Interface edits in a minibinder against a FeoA-like domain

An alanine on an exposed strand lies at the centre of the site, with a hydrophobic patch to one side and charged side chains to the other. The target is a ferrous iron transporter FeoA-like domain-containing protein from Bacillota, and the design is a 72-residue minibinder. All structures and binding outcomes here are computed rather than measured.

Target: MRALPLNFLNVGEKGIIDTIVGGKKAAKRLIELGLNKGTQVEIVRNEGGRMIVALRGSKIAIGRGVAQKIMVNTVA

Starting design: MSNAEEFLKKLLKFAKKQGYDTKEVEVFFYDFIKKLGSTPEKFFVFEDKEDEEDFLMFMLKLAEEWVKEQNQ

Predicted starting complex, target first:
């Protein structure tokens, strides 16, 4: 099983954050919001790769530039 | 002020620049946020200005579709 870009997941699916490919700037911002390795998120919306995910008590809208760089493992 | 309110301010400025009715866009935005569910906090994350403007244009297109639905 290999990690997939976040934007491959459909509404209602869950993923566990694996890595963020790209610069440390994007990774730092996501970690500050709680999207760090091992964190589970649920897909609320996926509109052309623009994502909204649920994490604990927050909804986080993620531009498609960022979303395609977040690698997740699916939850079976 | 939440990140969603900061985003709304950017969205309304962008909407005015693009020639959209800012009152309609604002009403749409609150409806959009309400439909995201019961969570109290909403955050917006973009890689850069280009990524943010892509999301802003997407929001304006959604607002336009929403307005058409209200006029049926």
């Amino acid at each position: 099983m290999r990690a997939l870009p976040l934007n491959f997941l459909n509404v209602g699916e869950k993923g566990i954050i694996d890595t963020i490919v790209g610069g440390k700037k994007a990774a730092k911002r996501l970690i500050e919001l709680g999207l760090n390795k091992g964190t589970q998120v649920e897909i609320v919306r996926n509109e052309g790769g623009r994502m909204i995910v649920a994490l604990r008590g927050s909804k986080i809208a993620i531009g498609r530039g960022v979303a395609q760089k977040i690698m997740v493992n699916t939850v079976a | 002020m939440s990140n969603a309110e900061e985003f709304l301010k950017k969205l309304l400025k962008f909407a005015k620049k693009q020639g959209y009715d800012t009152k309609e866009v604002e009403v749409f935005f609150y409806d959009f946020i309400k439909k995201l569910g019961s969570t109290p906090e909403k955050f917006f994350v973009f890689e850069d200005k280009e990524d943010e403007e892509d999301f802003l244009m997407f929001m304006l297109k959604l607002a336009e579709e929403w307005v058409k639905e209200q006029n049926q």

Initially, the binder's strand pairs with the backbone of target K59, A61 and G63 through F43 and V45. Binder F32 and L36 cover target I52, while D54, F55 and F58 on the binder's third helix gather around target R50.

The first mutant combines F43R and V45L in the strand with E47L and D51L in the following loop, and its interface is predicted to bind far worse. Previously, these positions supplied strand pairing, packing against target L30, L33 and I60, a salt bridge to K69 and hydrogen bonds to R64 and G65. No reliable pose remains, and no single edit can be blamed.

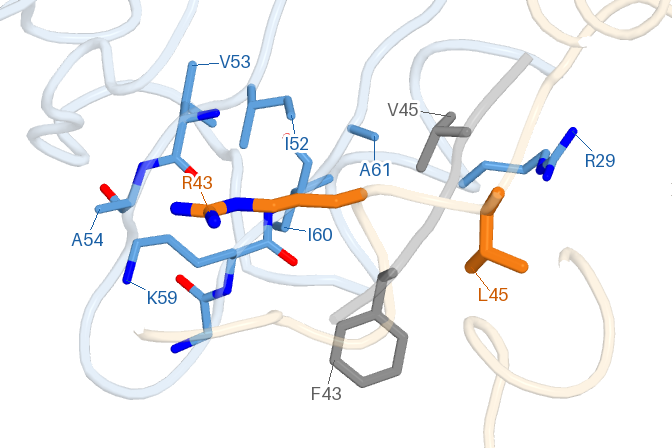
F43R and V45L are overlaid on the earlier pose near target K59, I60 and A61, with old side chains gray, new ones orange and target residues blue. Each close-up shows one of several predicted models, with close polar atoms joined by dashes; only those that persist from model to model count as bonds in the text.

With F55Y, the modelled complex binds far less tightly than the starting design. Binder F55 rests against target R50 and A61, whereas the mutant cannot be placed with confidence. The added hydroxyl may be hard to accommodate in this particular arrangement.

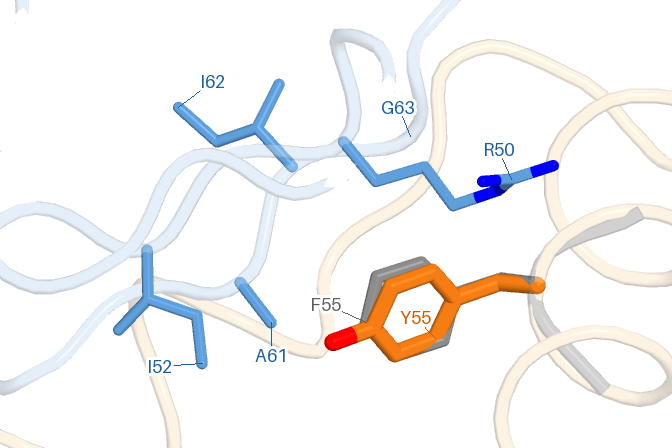
F55Y is overlaid on the earlier pose beside target R50, A61 and G63.

It seems that F58L is strongly unfavorable to predicted binding. The original ring lies against target E47 and R50, and the mutant has no dependable pose. Leucine probably cannot replace the flat surface that an aromatic ring offers an arginine.

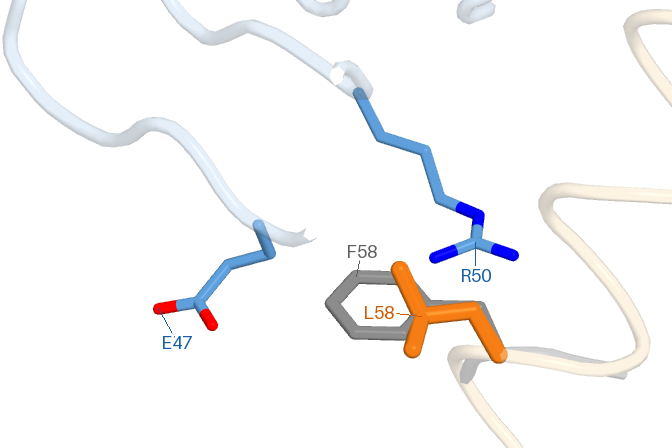
F58L is overlaid on the earlier pose beside target E47 and R50.

The D51N mutant looks like a better binder than the starting design in the prediction, and is carried forward. The loop aspartate contacts target G63 and hydrogen-bonds to the backbone of R64 and G65, while the neutral asparagine simply rests on G65.

The pose also shifts, which may matter more than the local change. Binder F44 and F46 now provide the strand pairing and face the hydrophobic patch around target L33 and I60. Binder F43 lies against target K59 and A61, and binder S38 and K42 gain contacts with K59.

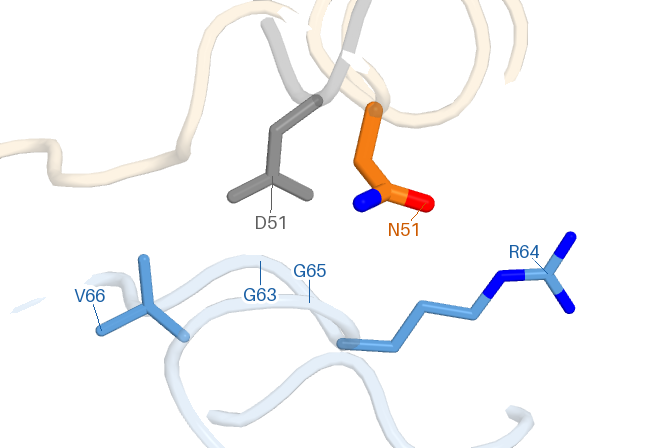
D51N is shown with target G63, R64, G65 and V66.

After S38N, predicted binding is sharply reduced. The small loop serine sits against target K59, and with asparagine no trustworthy pose emerges. That contact alone does not explain so large a loss.

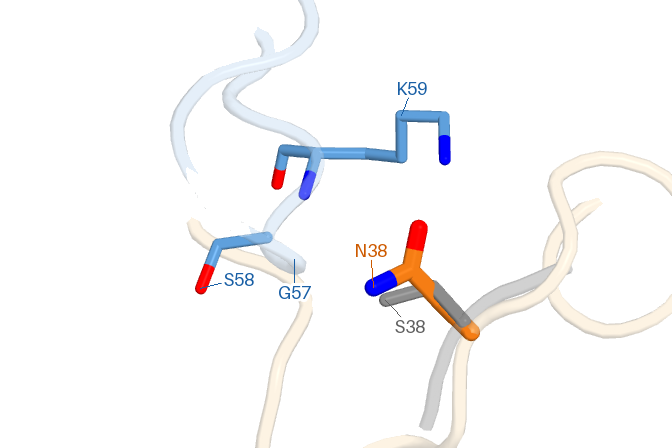
S38N is shown with target G57, S58 and K59.

For the F43L mutant, the interface is predicted to bind far worse. The strand phenylalanine spans target K59 and A61, and its replacement leaves the binder's position uncertain. Hydrophobicity without the ring's reach appears insufficient.

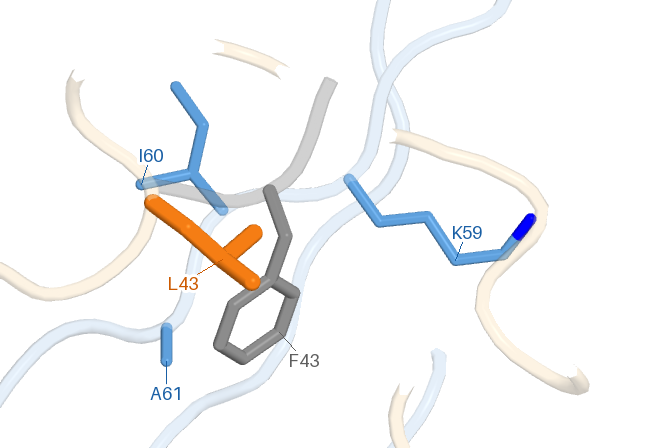
F43L is shown with target K59, I60 and A61.

With binder edit E47R, the computed complex binds far less tightly than the best design so far. The loop glutamate hydrogen-bonds to the backbone of target R64, G65 and V66, at the start of a helix. Such sites generally disfavor positive charge, which may explain why the mutant lacks a reliable pose.

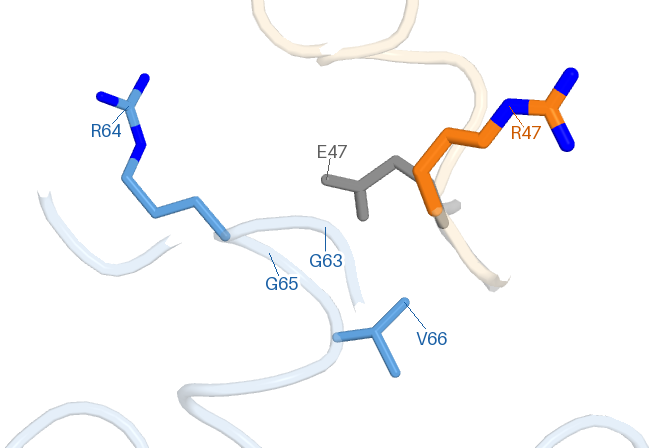
E47R is shown with target G63, R64, G65 and V66.

It seems that S38I, F44K, F46V and N51E together are strongly unfavorable to predicted binding. Strand pairing survives, binder I38 still meets target K59, and E51 hydrogen-bonds to the target G65 backbone. However, position 44 loses target L33 and S58, and position 46 loses R29, L33 and I60 while gaining V66. Thinner coverage of the hydrophobic patch is a plausible cause, though the edits are not separated.

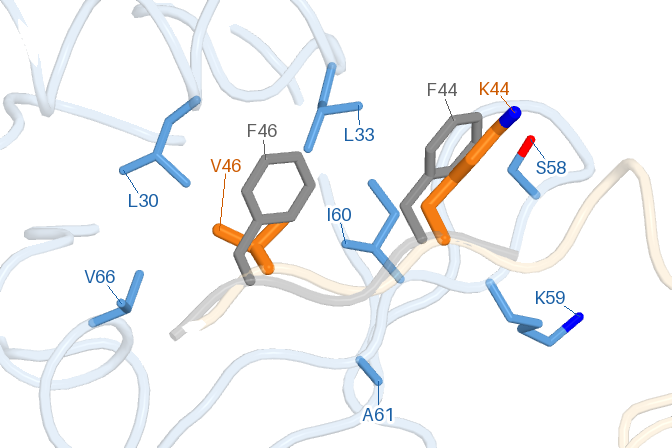
F46V and F44K are shown with target L30, L33, I60 and V66.

The mutant with F32I, K42S, F43E and D54E looks like a far worse binder in the model. The original residues contact target I52, K59, A61, R50 and R64, and no convincing pose remains. Putting a charge in place of binder F43 is suspect given the F43L result, but any of the edits may contribute.

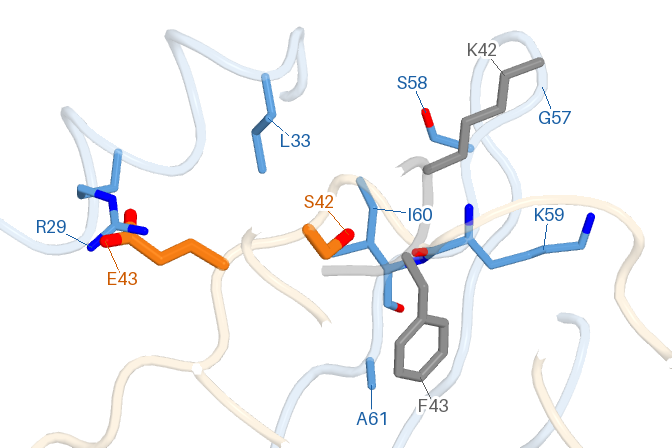
K42S and F43E are overlaid on the earlier pose near target K59, I60 and A61.

After F58Q, expected binding is greatly reduced. Glutamine could in principle hydrogen-bond to target E47 or R50, against which the phenylalanine lies, yet the binder finds no clear placement. As with leucine, the missing ring is the likely problem.

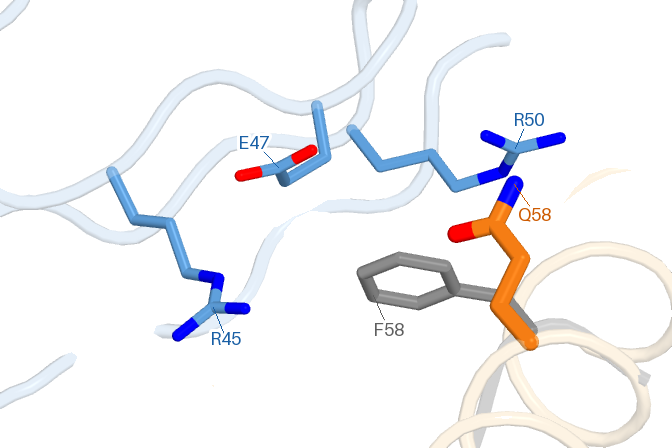
F58Q is overlaid on the earlier pose near target R45, E47 and R50.

For binder mutant E47Y, the interface is predicted to bind far better, and the edit is kept. Tyrosine gives up the glutamate's hydrogen bonds and only grazes target G63 and V66. Binder D48 also loses its salt bridge to target K69, N51 its contact with G65, and F55 its contact with R50. These changes do not explain the gain, but they suggest that the glutamate's bonds are dispensable.

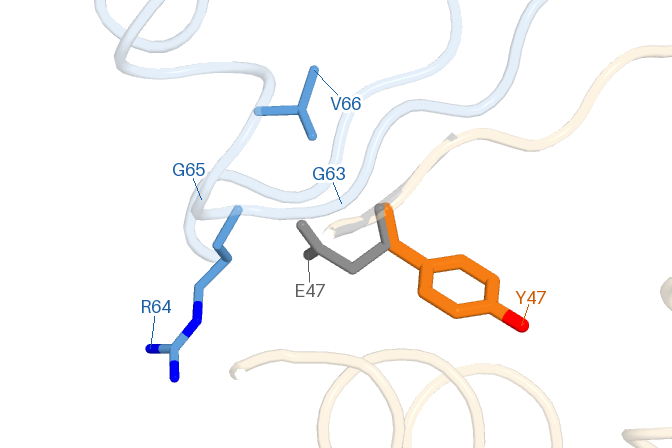
E47Y is shown with target G63, R64, G65 and V66.

With D48E, the modelled complex binds less tightly than the best design so far. The loop aspartate only brushes target G65, V66 and K69, whereas the longer glutamate lies against V66 and forms a salt bridge with K69. The contacts look better, so they do not account for the decline.

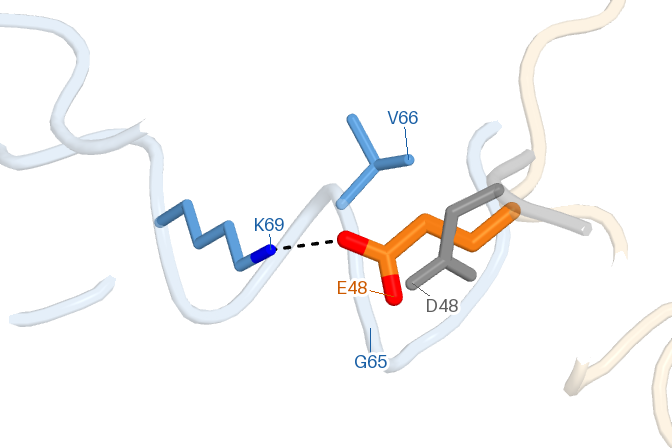
D48E is shown with target G65, V66 and K69.

It seems that F44K alone is unfavorable to predicted binding. Lysine keeps the strand pairing and contacts with target L33 and I60, but loses S58. Binder F46 trades target I60 for V66, and F55 gains target A61. The lysine's aliphatic stem probably substitutes only partly for a ring on this hydrophobic surface.

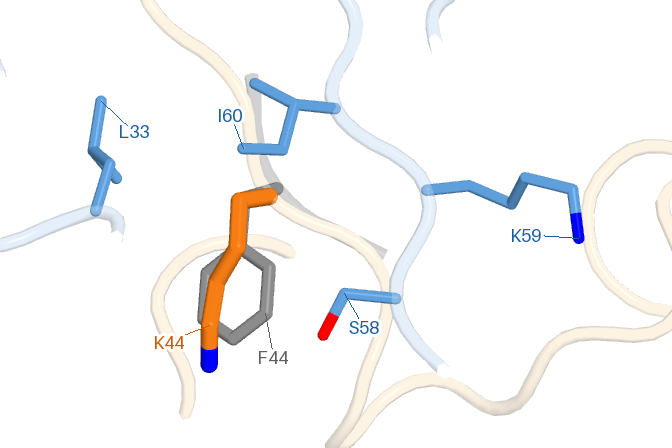
F44K is shown with target L33, S58, K59 and I60.

The mutant with D21S, N51D, F55Y and M59W looks like a better binder in the prediction, and all four edits are carried forward. Binder Y55 keeps target G63 and adds R50, while W59, on the same helix, just reaches target A61. Position 21 makes no lasting contact before or after, and position 51 stays marginal. Binder F32 gains target R45 and D48 regains its bridge to K69, although D54 loses its bridge to R64.

No edit can take the credit alone. Notably, the set reverses D51N and includes F55Y, which is harmful in the starting design, so an edit's value appears to depend on its surroundings.

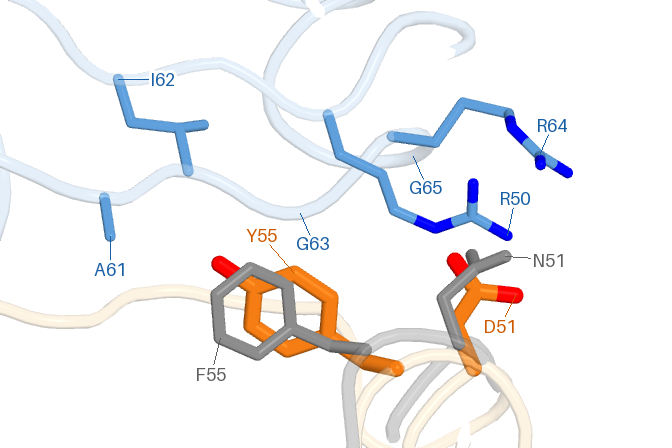
F55Y and N51D are shown with target R50, A61, G63 and G65.

After F43L in this newer background, predicted binding is again sharply reduced. This time a pose is available: leucine holds target K59 but no longer covers A61, and binder F44 loses target I60. The ring may therefore both cover the alanine and help seat its neighbor.

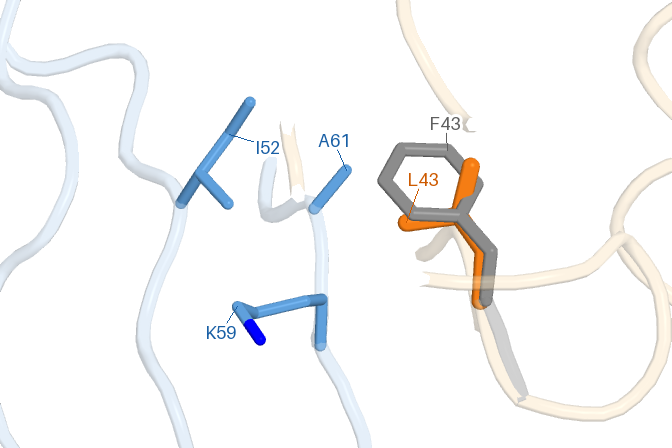
F43L is shown with target I52, K59 and A61.

For the F43A mutant, the interface is predicted to bind far worse. A methyl group replaces the ring that spans target K59 and A61, and no reliable pose results. This supports the inference that the position needs a large side chain.

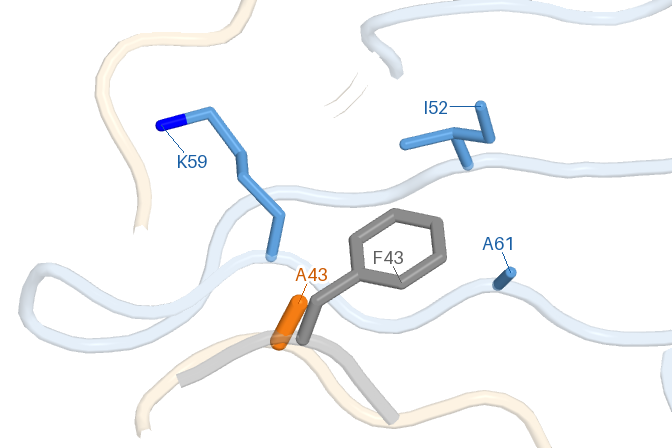
F43A is shown with target I52, K59 and A61.

With F32Y, S38M, F46L and D54E, the computed complex binds about as tightly as the best design so far, which is retained. Binder Y32 keeps target I52 but loses R45, M38 extends along target G57 to K59, and E54 bridges to both R50 and R64. Binder L46 preserves the strand pairing and most of the packing, exchanging target I60 for V66. Leucine may suffice there, although gains and losses could be cancelling.

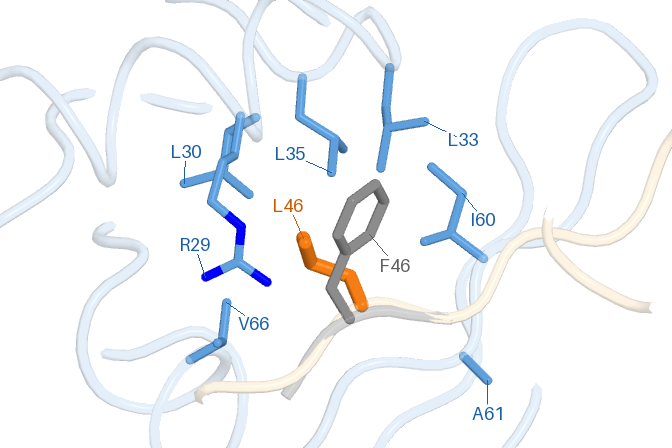
F46L is shown with target R29, L30, L33, I60 and V66.

It seems that D51E is inconsequential for predicted binding, and it is not adopted. The longer side chain turns a glancing contact with target G65 into a hydrogen bond to its backbone. The cost of ordering and desolvating the glutamate may offset that bond.

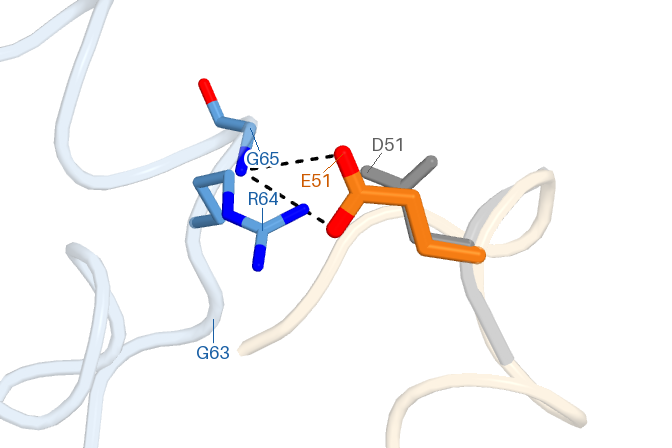
D51E is shown with target G63, R64 and G65.

The F58M mutant looks like a far worse binder in the model. Methionine meets target G49 instead of E47 and R50. Binder L62 picks up target R50, but D54 and Y55 both lose it, and F32 loses target R45. The phenylalanine appears to organize the contacts around R50.

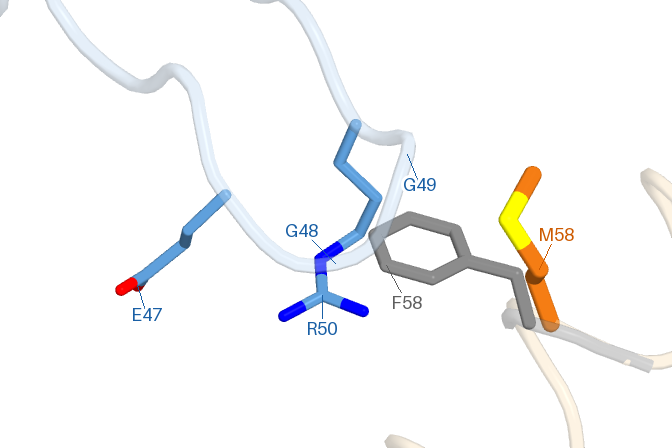
F58M is shown with target E47, G48, G49 and R50.

The best design overall carries D21S, E47Y, F55Y and M59W, with position 51 back to aspartate. It is predicted to bind far better than the start, and its interface is modelled with confidence.

Final design: MSNAEEFLKKLLKFAKKQGYSTKEVEVFFYDFIKKLGSTPEKFFVFYDKEDEEDYLMFWLKLAEEWVKEQNQ

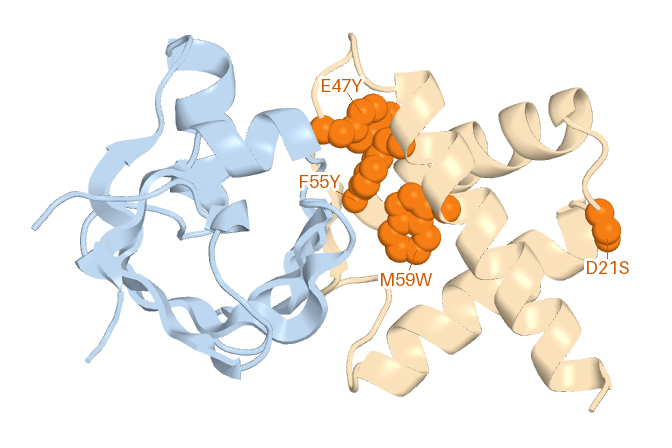
The final complex is shown with the target pale blue, the binder pale orange and the side chains that differ from the start as orange spheres.

The predictions favor a binder strand that pairs with the backbone of target K59, A61 and G63 and carries large hydrophobic side chains. Phenylalanine is preferred at binder position 43, over target K59 and A61, and at 44, against L33 and I60. Position 46 covers target R29, L30 and L33 with phenylalanine or possibly leucine. On the third helix, the predictions favor F58 against target E47 and R50, accompanied by an acidic residue at 54 and an aromatic one at 55. Binder F32 and L36 supply hydrophobic cover for target I52.

In the loops, the predictions favor tyrosine at 47, serine over asparagine at 38 and aspartate over glutamate at 48. They argue against replacing the rings at 43 and 58, and against positive charge at 44 or 47. Added salt bridges or hydrogen bonds from positions 48 and 51 do not by themselves improve predicted binding.